Side-chain swaps in an antibody Fv directed at a UPF0033 domain-containing protein

The starting design is an antibody Fv that sits across a mostly helical face of its target, a UPF0033 domain-containing protein from Euryarchaeota. Its heavy chain (HC) covers a loop and the helix that follows it, while its light chain (LC) reaches from that helix to a second one. Every structure and binding outcome described here is computed, and none is measured.

Target sequence: MYADKTVNCVGSCQSPMLLIQGEMAVLERGQVMQVTADRHDLVEAVRSWADENGHTIEEEHVASGVTTLIVRKGAAPAAKAT

Starting design: VH: QVQLQESGPGLVKPSETLSLTCTVSGFIVSDHIWHWVRQAPGKGLEWLGVITDSRMTIYNTPFTSRLTISVDTSKNQFSLKLSSVTAADTAVYYCARLGTVDSAHWGQGTLVTVSS VL: EIVLTQSPDFQSVTPKEKVTITCRASQSVIFFLHWYQQKPDQSPKLLIKHASTLESGIPSRFSGSGSGTDFTLTINSLEAEDAATYYCQQDFSAPYTFGQGTKLEIK

This is the structural model for those sequences.
Amino acid sequence: MYADKTVNCVGSCQSPMLLIQGEMAVLERGQVMQVTADRHDLVEAVRSWADENGHTIEEEHVASGVTTLIVRKGAAPAAKAT
Amino acid sequence: QVQLQESGPGLVKPSETLSLTCTVSGFIVSDHIWHWVRQAPGKGLEWLGVITDSRMTIYNTPFTSRLTISVDTSKNQFSLKLSSVTAADTAVYYCARLGTVDSAHWGQGTLVTVSS
Amino acid sequence: EIVLTQSPDFQSVTPKEKVTITCRASQSVIFFLHWYQQKPDQSPKLLIKHASTLESGIPSRFSGSGSGTDFTLTINSLEAEDAATYYCQQDFSAPYTFGQGTKLEIK
Repeated sequence: MYADKTVNCVGSCQSPMLLIQGEMAVLERGQVMQVTADRHDLVEAVRSWADENGHTIEEEHVASGVTTLIVRKGAAPAAKAT
Repeated sequence: QVQLQESGPGLVKPSETLSLTCTVSGFIVSDHIWHWVRQAPGKGLEWLGVITDSRMTIYNTPFTSRLTISVDTSKNQFSLKLSSVTAADTAVYYCARLGTVDSAHWGQGTLVTVSS
Repeated sequence: EIVLTQSPDFQSVTPKEKVTITCRASQSVIFFLHWYQQKPDQSPKLLIKHASTLESGIPSRFSGSGSGTDFTLTINSLEAEDAATYYCQQDFSAPYTFGQGTKLEIK
């Protein structure tokens, strides 16, 4: 497996941000989580969540309507004032 | 139709464990994500925690050392245990199915009073 | 933890008036912001999900708007049955949080 944890949100996925946060919480800084999603609004939410929490999207692959993101656990969240 | 119903003792002594069960009908409990929420008298809503269909749990920060959420698939129930209770834990406790695009479902709530 | 701050805390309004309740998040929740209505001795009732989507069975006088950090619940022609406490709630990041509530009373 190319990721330390995986979250599969293809098809019926209840509370995807909850699952993503839970799996990321058990990772150490520098470890990676794979997220698969078949909804564009969810992919955008994962990007925004990663930015808000100081994580990095290192890879993105799209095949057959499914997006795979490789998210590296970073340092403390970056706060953005506006 | 989906229904959630809380059950358990309405009175718990300080320092003991508060134990509640949510009985689910209309859904298979192991296939969904379940939450506990409470509301102290006259106060707002407070999220306690969640258990996922893979049995991953996340607890709100003040409760991480005291809270356990679990699932009983044979009875189609999920449960809450809150240890070392004080008067500050007196509240109406709700079980709920939240965070979905299709709908939300709440139990009717059960008052638990922590008193000697 | 994402803090949700509602405004106002309390409002007394005349029937048929337009009511606006705001919710400000301490950090972006994108569209993962929901509105609940709660009447005394009842469970919370979902009104609006994902900022602007009206829940099935909810009257069309209710609407929601906003994204990111600033959200609004609007009741376009208040009816007597709308007297309740209203909460915003986010599920973008655990722990899930609720606003402190806005109590509406009818004059």

Residues are numbered sequentially along each chain. Binder residues carry the prefix HC or LC, and the others belong to the target.

At the loop, HC Ile33 and HC Leu98 form backbone hydrogen bonds with Gln14, and HC Arg97 rests against it. On the first helix, Leu18 meets HC Val50, HC Ile58 and LC Tyr96, Leu19 meets HC Ile33 and HC Thr52, and Gly22 lies under HC Met56. LC Phe32 and LC Phe92 both touch Met17 and extend to the second helix, at Ala45 and Trp49 respectively. There LC Ile30 also meets Ala45, and LC Phe31 leans on Asp41. Each trial modifies the best design so far, called the incumbent, and is judged against it.

1. Following the swap of LC phenylalanine 32 to histidine, the target is predicted to be bound worse than by the incumbent. The phenylalanine, in CDR-L1, lies against Met17 and Ala45. A smaller, more polar ring probably suits this nonpolar patch less well, although the variant cannot be placed reliably enough to show its contacts.

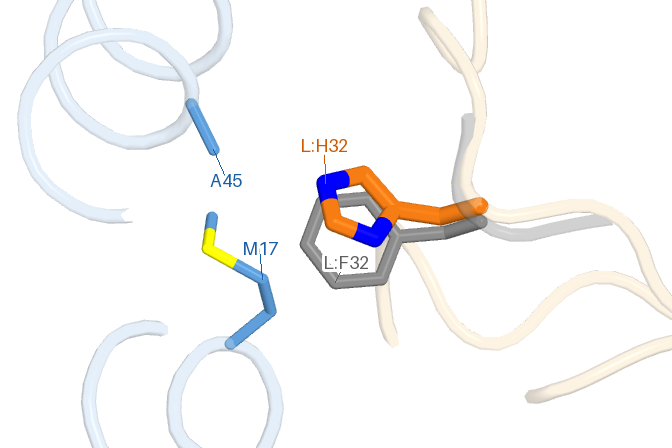
LC phenylalanine 32 (gray) to histidine (orange), overlaid on the earlier design's pose, with target Met17 and Ala45 in blue. Here and below, any dashes link polar atoms that lie close in one sampled model; the text goes by what most predictions agree on, which may be fewer bonds.

2. If HC isoleucine 33 to alanine is introduced, the computed verdict for binding is impairment. Besides its backbone bond, this CDR-H1 isoleucine presses against Gln14 and Leu19. Alanine presumably lacks the reach to do so, but the variant's position on the target is uncertain.

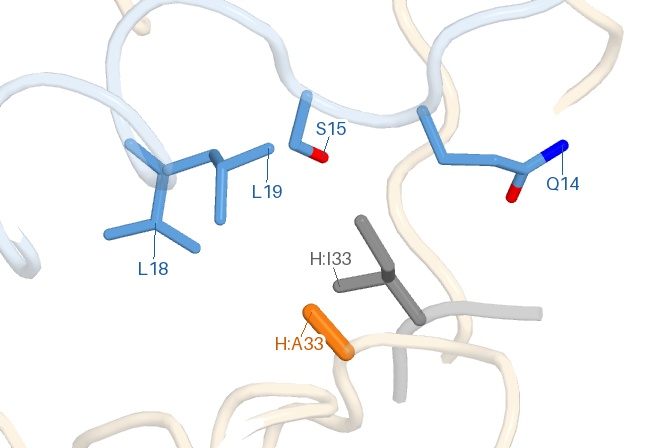
HC isoleucine 33 to alanine, with target Gln14, Ser15, Leu18 and Leu19.

3. With HC isoleucine 58 to threonine introduced, the predicted affinity for the target falls. The isoleucine belongs to CDR-H2 and helps to cover Leu18. No dependable structure emerges for the variant, so the cost of putting a shorter, hydroxyl-bearing side chain beside a leucine is only an inference.

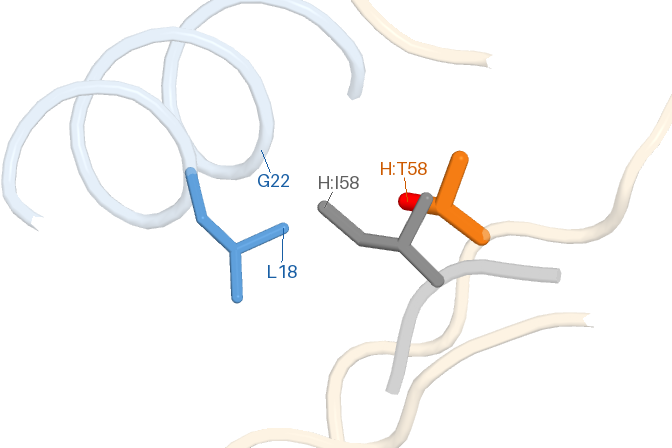
HC isoleucine 58 to threonine, with target Leu18 and Gly22.

4. With HC isoleucine 33 to valine and HC methionine 56 to leucine in place, the target is expected to be engaged worse than by the incumbent. The isoleucine contacts Gln14 and Leu19, and the CDR-H2 methionine covers Gly22. Both swaps keep a hydrophobic side chain but trim its size or reach. The new contacts are unresolved, and neither swap can be blamed alone.

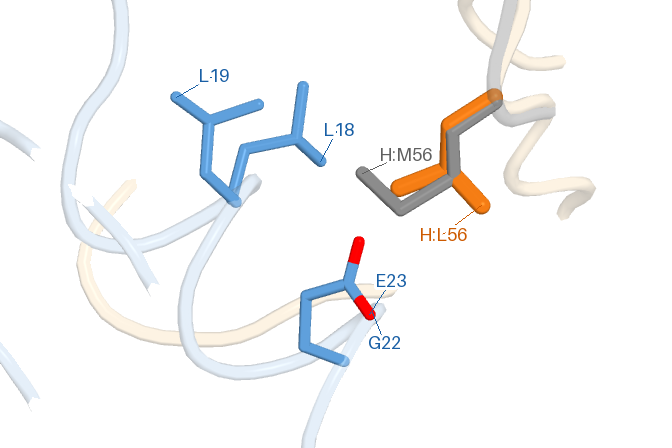
HC methionine 56 to leucine, overlaid on the earlier design's pose, with target Leu18, Leu19, Gly22 and Glu23.

5. Following HC arginine 97 to lysine, the target is predicted to be bound less well than by the incumbent. This CDR-H3 arginine lies against Gln14. Lysine keeps the charge but lacks the flat guanidinium group, which may matter in these surroundings, although the modelled complex is too uncertain to tell. The starting design remains the incumbent.

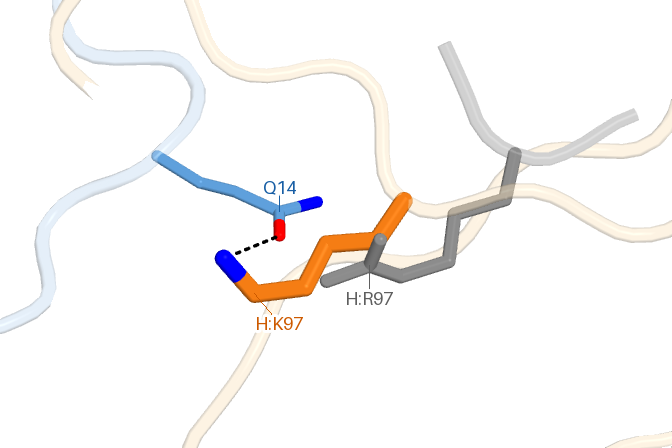
HC arginine 97 to lysine, with target Gln14.

6. If HC glycine 99 to aspartate is introduced, the computed verdict for binding is improvement. The glycine, in CDR-H3, only grazes Gln14 and Ser15, and the aspartate only grazes Gln14, so direct contact does not explain the gain. Elsewhere, Gln14 exchanges its hydrogen bonds with HC Ile33 and HC Leu98 for bonds with HC Asp31 and HC His32, and LC Phe92 shifts from Met17 to Ala45. Replacing a flexible glycine may reseat the binder. The swap is carried forward.

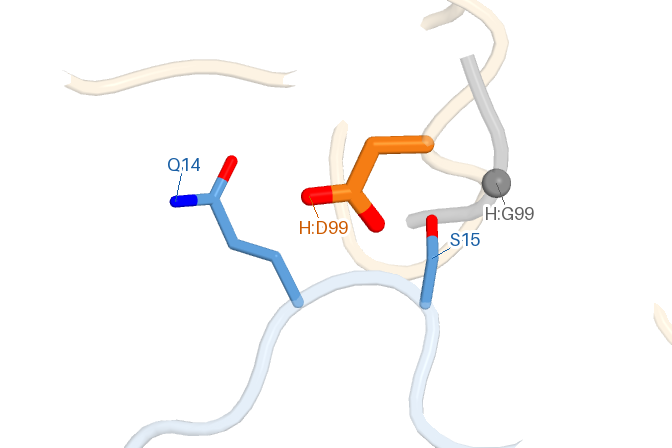
HC glycine 99 to aspartate, with target Gln14 and Ser15.

7. With HC arginine 97 to lysine and HC valine 101 to glutamate introduced, the predicted affinity rises. The arginine by now scarcely reaches Gln14, whereas the lysine hydrogen-bonds to it. The valine has no stable contact, whereas the glutamate bonds to the backbone of Ser15 and rests on Pro16. HC Asp99 also settles against Gln14 and bonds to Ser15, while CDR-H1 releases Gln14. CDR-H3 thus appears to take over the target loop through polar side chains. Lysine alone fares worse in trial 5, but that design lacks HC Asp99, so the credit here cannot be divided. Both swaps are kept.

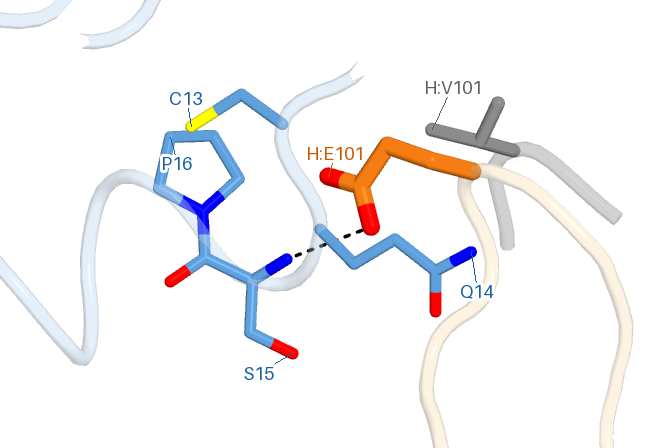
HC valine 101 to glutamate, with target Cys13, Gln14, Ser15 and Pro16.

8. With HC aspartate 99 to leucine in place, the target is modelled as engaged far worse than by the incumbent. The aspartate lies against Gln14 and bonds to Ser15. Leucine, similar in shape but without a polar end, merely brushes Ser15. HC Glu101 also loses Ser15 and Pro16, which suggests that the aspartate helps to hold its neighbour in position.

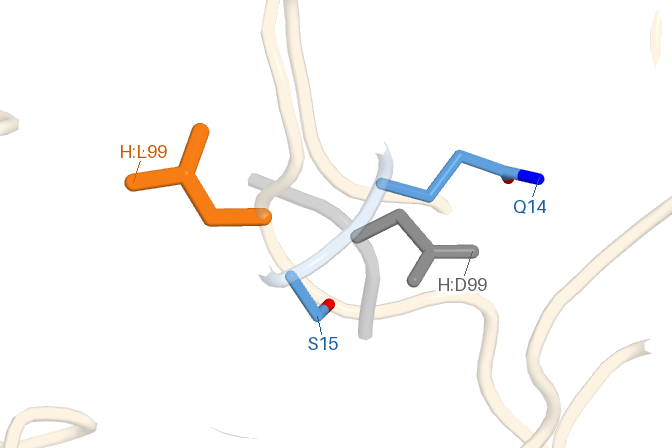
HC aspartate 99 to leucine, with target Gln14 and Ser15.

9. Following LC phenylalanine 31 to asparagine, the target is predicted to be bound far better than by the incumbent. Both residues contact Asp41 from CDR-L1, but the asparagine adds a hydrogen bond, and an amide is plausibly a better partner for a carboxylate than a nonpolar ring is. The effect also spreads: HC Glu101 gains a salt bridge with Arg39, LC Ile30 reaches Glu44, and LC Phe32 reaches Leu42. Removing the bulky ring may allow a closer approach. This variant becomes the incumbent.

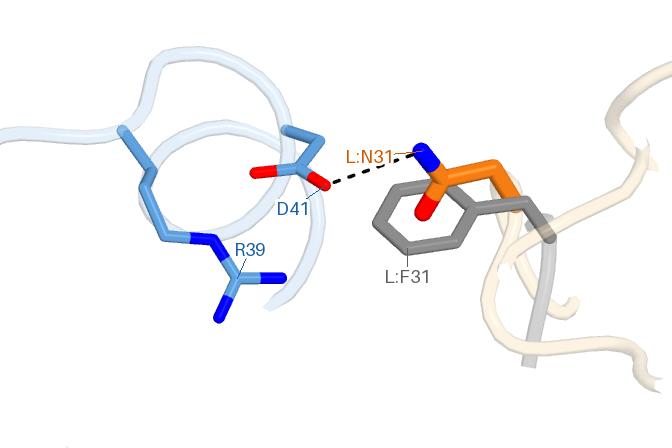
LC phenylalanine 31 to asparagine, with target Arg39 and Asp41.

10. If HC leucine 98 to glutamine is introduced, binding is expected to be impaired. The leucine makes only glancing contact with Ser15, and the glutamine has no lasting contact with the target. Nevertheless, HC Asp99 and HC Glu101 lose their bonds to Ser15, and HC Ile33 leaves Leu19. The leucine probably serves by supporting the shape of CDR-H3.

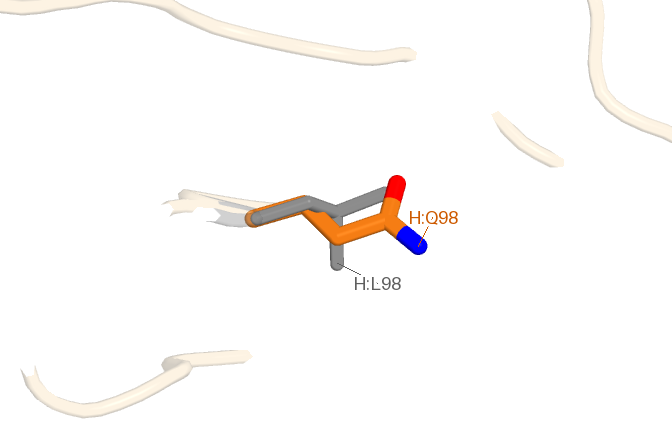
HC leucine 98 to glutamine, with no target residue near enough to be drawn.

11. With LC isoleucine 30 to leucine introduced, the computed affinity falls. Either isomer lies against Glu44 and Ala45, but with leucine the adjacent LC Asn31 loses its hold on Asp41. New contacts elsewhere, including a bond from LC Ser93 to Gln21, apparently do not compensate. Where the side chain branches may govern how CDR-L1 sits.

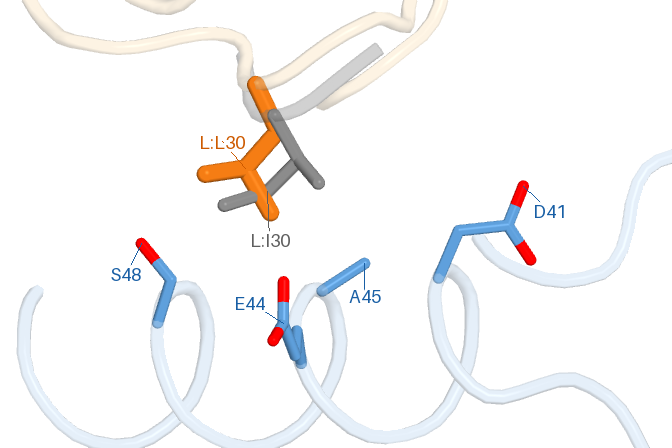
LC isoleucine 30 to leucine, with target Asp41, Glu44, Ala45 and Ser48.

12. With LC serine 93 to isoleucine and LC alanine 94 to valine in place, predicted engagement is worse than the incumbent's. In CDR-L3, the serine skims Gln21, and the isoleucine only skims Gln21 and Trp49. The valine keeps the alanine's backbone bond to Gln21 and also presses against that residue. LC Phe92 gains contacts too, but LC Asn31 no longer rests on Asp41, nor LC Phe32 on Leu42. The added bulk may favor CDR-L3 at the expense of CDR-L1, though the effects of the two swaps cannot be separated.

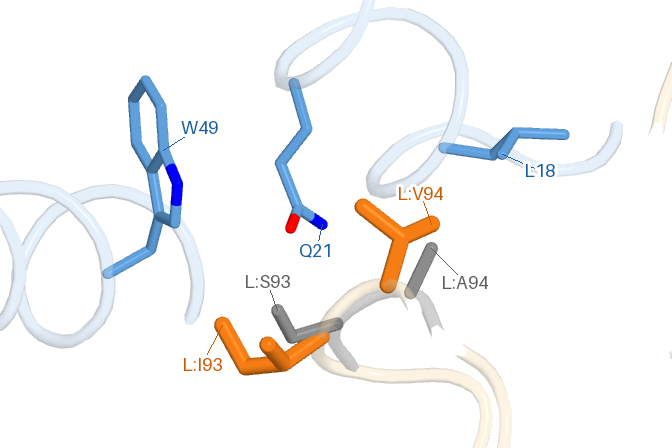
LC serine 93 to isoleucine and LC alanine 94 to valine, with target Leu18, Gln21 and Trp49.

13. Following LC aspartate 91 to isoleucine, the target is expected to be bound far worse than by the incumbent. Neither residue at this CDR-L3 position makes more than marginal contact with Met17. HC Glu101 loses its bond to the Ser15 backbone, while HC Thr52 and LC Tyr96 gain contact with Leu18. These changes do not readily explain so large a decline, and the aspartate may have a structural role within the Fv.

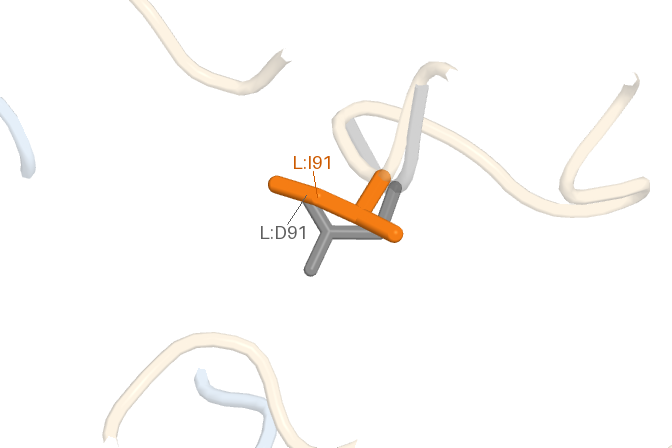
LC aspartate 91 to isoleucine, with no target residue close enough to appear.

14. If LC phenylalanine 32 to lysine and LC alanine 94 to threonine are introduced, the computed verdict for binding is severe impairment. The phenylalanine covers Met17, Leu42 and Ala45, whereas the lysine gives up this patch and brings its positive charge near Arg39. The threonine preserves the backbone bond to Gln21. HC Asp99 and HC Glu101, meanwhile, lose their bonds to Ser15. Lysine is the likelier cause, in keeping with trial 1, but it is not tested alone.

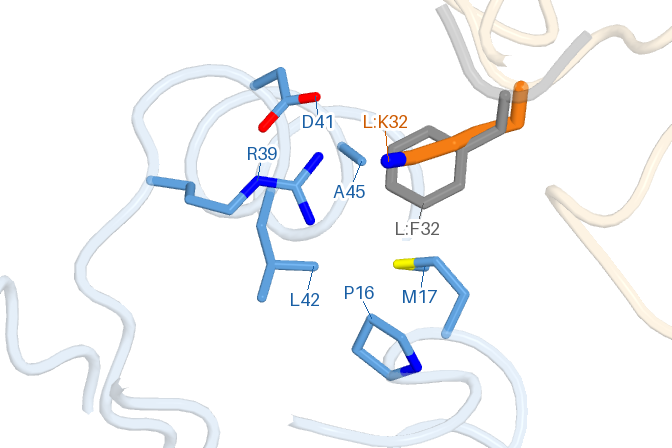
LC phenylalanine 32 to lysine, with target residues including Met17, Arg39, Leu42 and Ala45.

15. With LC isoleucine 30 to arginine introduced, the predicted affinity drops. Arginine retains the contacts with Glu44 and Ala45 and extends to Ser48, but forms no salt bridge with the nearby acids. Across the interface, HC Asp99 and HC Glu101 lose their bonds to Ser15 and CDR-H1 returns to Gln14, suggesting that the long side chain shifts the seating of the Fv.

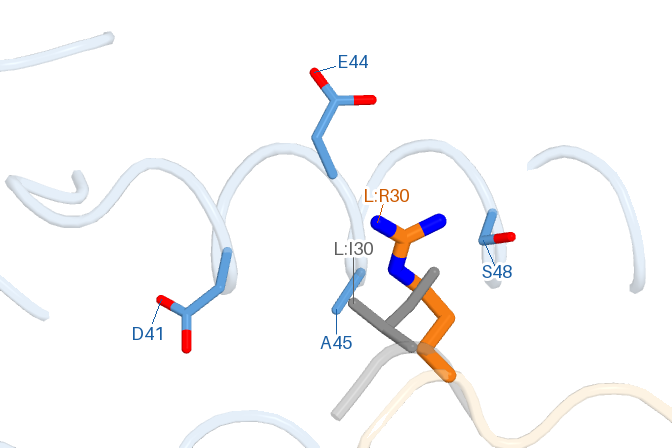
LC isoleucine 30 to arginine, with target Asp41, Glu44, Ala45 and Ser48.

16. With LC isoleucine 30 to phenylalanine in place, the target is modelled as engaged far worse than by the incumbent. The ring likewise adds Ser48 to Glu44 and Ala45, but close contact is lost between LC Asn31 and Asp41, LC Phe32 and Leu42, and LC Phe92 and Ser48. A rigid, bulky group here probably props its neighbours away from the helix.

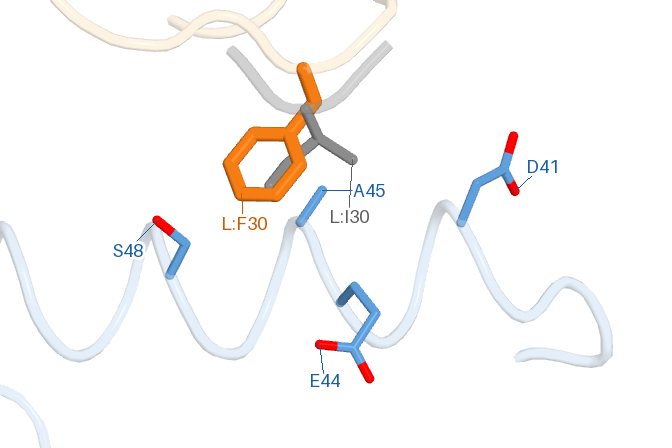
LC isoleucine 30 to phenylalanine, with target Asp41, Glu44, Ala45 and Ser48.

17. Following LC alanine 94 to glutamine, the target is predicted to be bound worse than by the incumbent. The backbone bond to Gln21 persists, and the longer side chain adds no contact of its own. HC Ile33 moves from Leu18 to Gln14, HC His32 bonds to Gln14, and HC Ile58 meets Leu18. This rearrangement offers no clear reason for the decline.

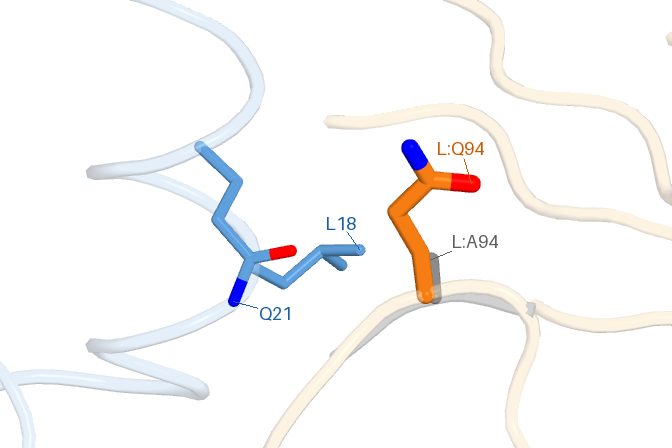
LC alanine 94 to glutamine, with target Leu18 and Gln21.

The best design overall is that of trial 9, which is predicted to bind far better than the start. It carries HC arginine 97 to lysine, HC glycine 99 to aspartate, HC valine 101 to glutamate and LC phenylalanine 31 to asparagine.

Final design: VH: QVQLQESGPGLVKPSETLSLTCTVSGFIVSDHIWHWVRQAPGKGLEWLGVITDSRMTIYNTPFTSRLTISVDTSKNQFSLKLSSVTAADTAVYYCAKLDTEDSAHWGQGTLVTVSS VL: EIVLTQSPDFQSVTPKEKVTITCRASQSVINFLHWYQQKPDQSPKLLIKHASTLESGIPSRFSGSGSGTDFTLTINSLEAEDAATYYCQQDFSAPYTFGQGTKLEIK

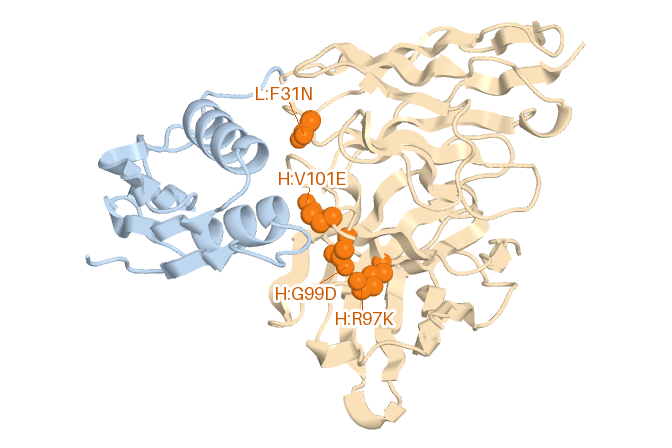
The whole final complex, with the target in pale blue, the binder in pale orange and the side chains that differ from the start as orange spheres.

Against this target, the predictions favor polar partners for the loop residues and Asp41, combined with hydrophobic cover for the helices. In CDR-H3, HC Lys97 bonds to Gln14, HC Asp99 bonds to Ser15, and HC Glu101 links the Ser15 backbone, Pro16 and Arg39, although the lysine is favored only in the company of these acids. Opposite Asp41, the small amide of LC Asn31 is strongly preferred to an aromatic ring. On the helices, HC Ile33, HC Val50 and HC Met56 supply nonpolar surface for Leu18, Leu19 and Gly22. LC Phe32 covers Met17, Leu42 and Ala45, and LC Phe92 covers Ala45, Ser48 and Trp49. Isoleucine outranks every alternative tried at LC position 30, and alanine suffices at LC position 94, where the backbone makes the bond to Gln21.

The predictions disfavor shrinking the hydrophobic contact residues or making them polar, placing a positive charge beside Arg39, and adding bulk at LC positions 30 and 94. They also favor retaining HC Leu98 and LC Asp91, although these hardly meet the target. Extra contact elsewhere is not expected to improve binding when it loosens the hold on Ser15 or Asp41.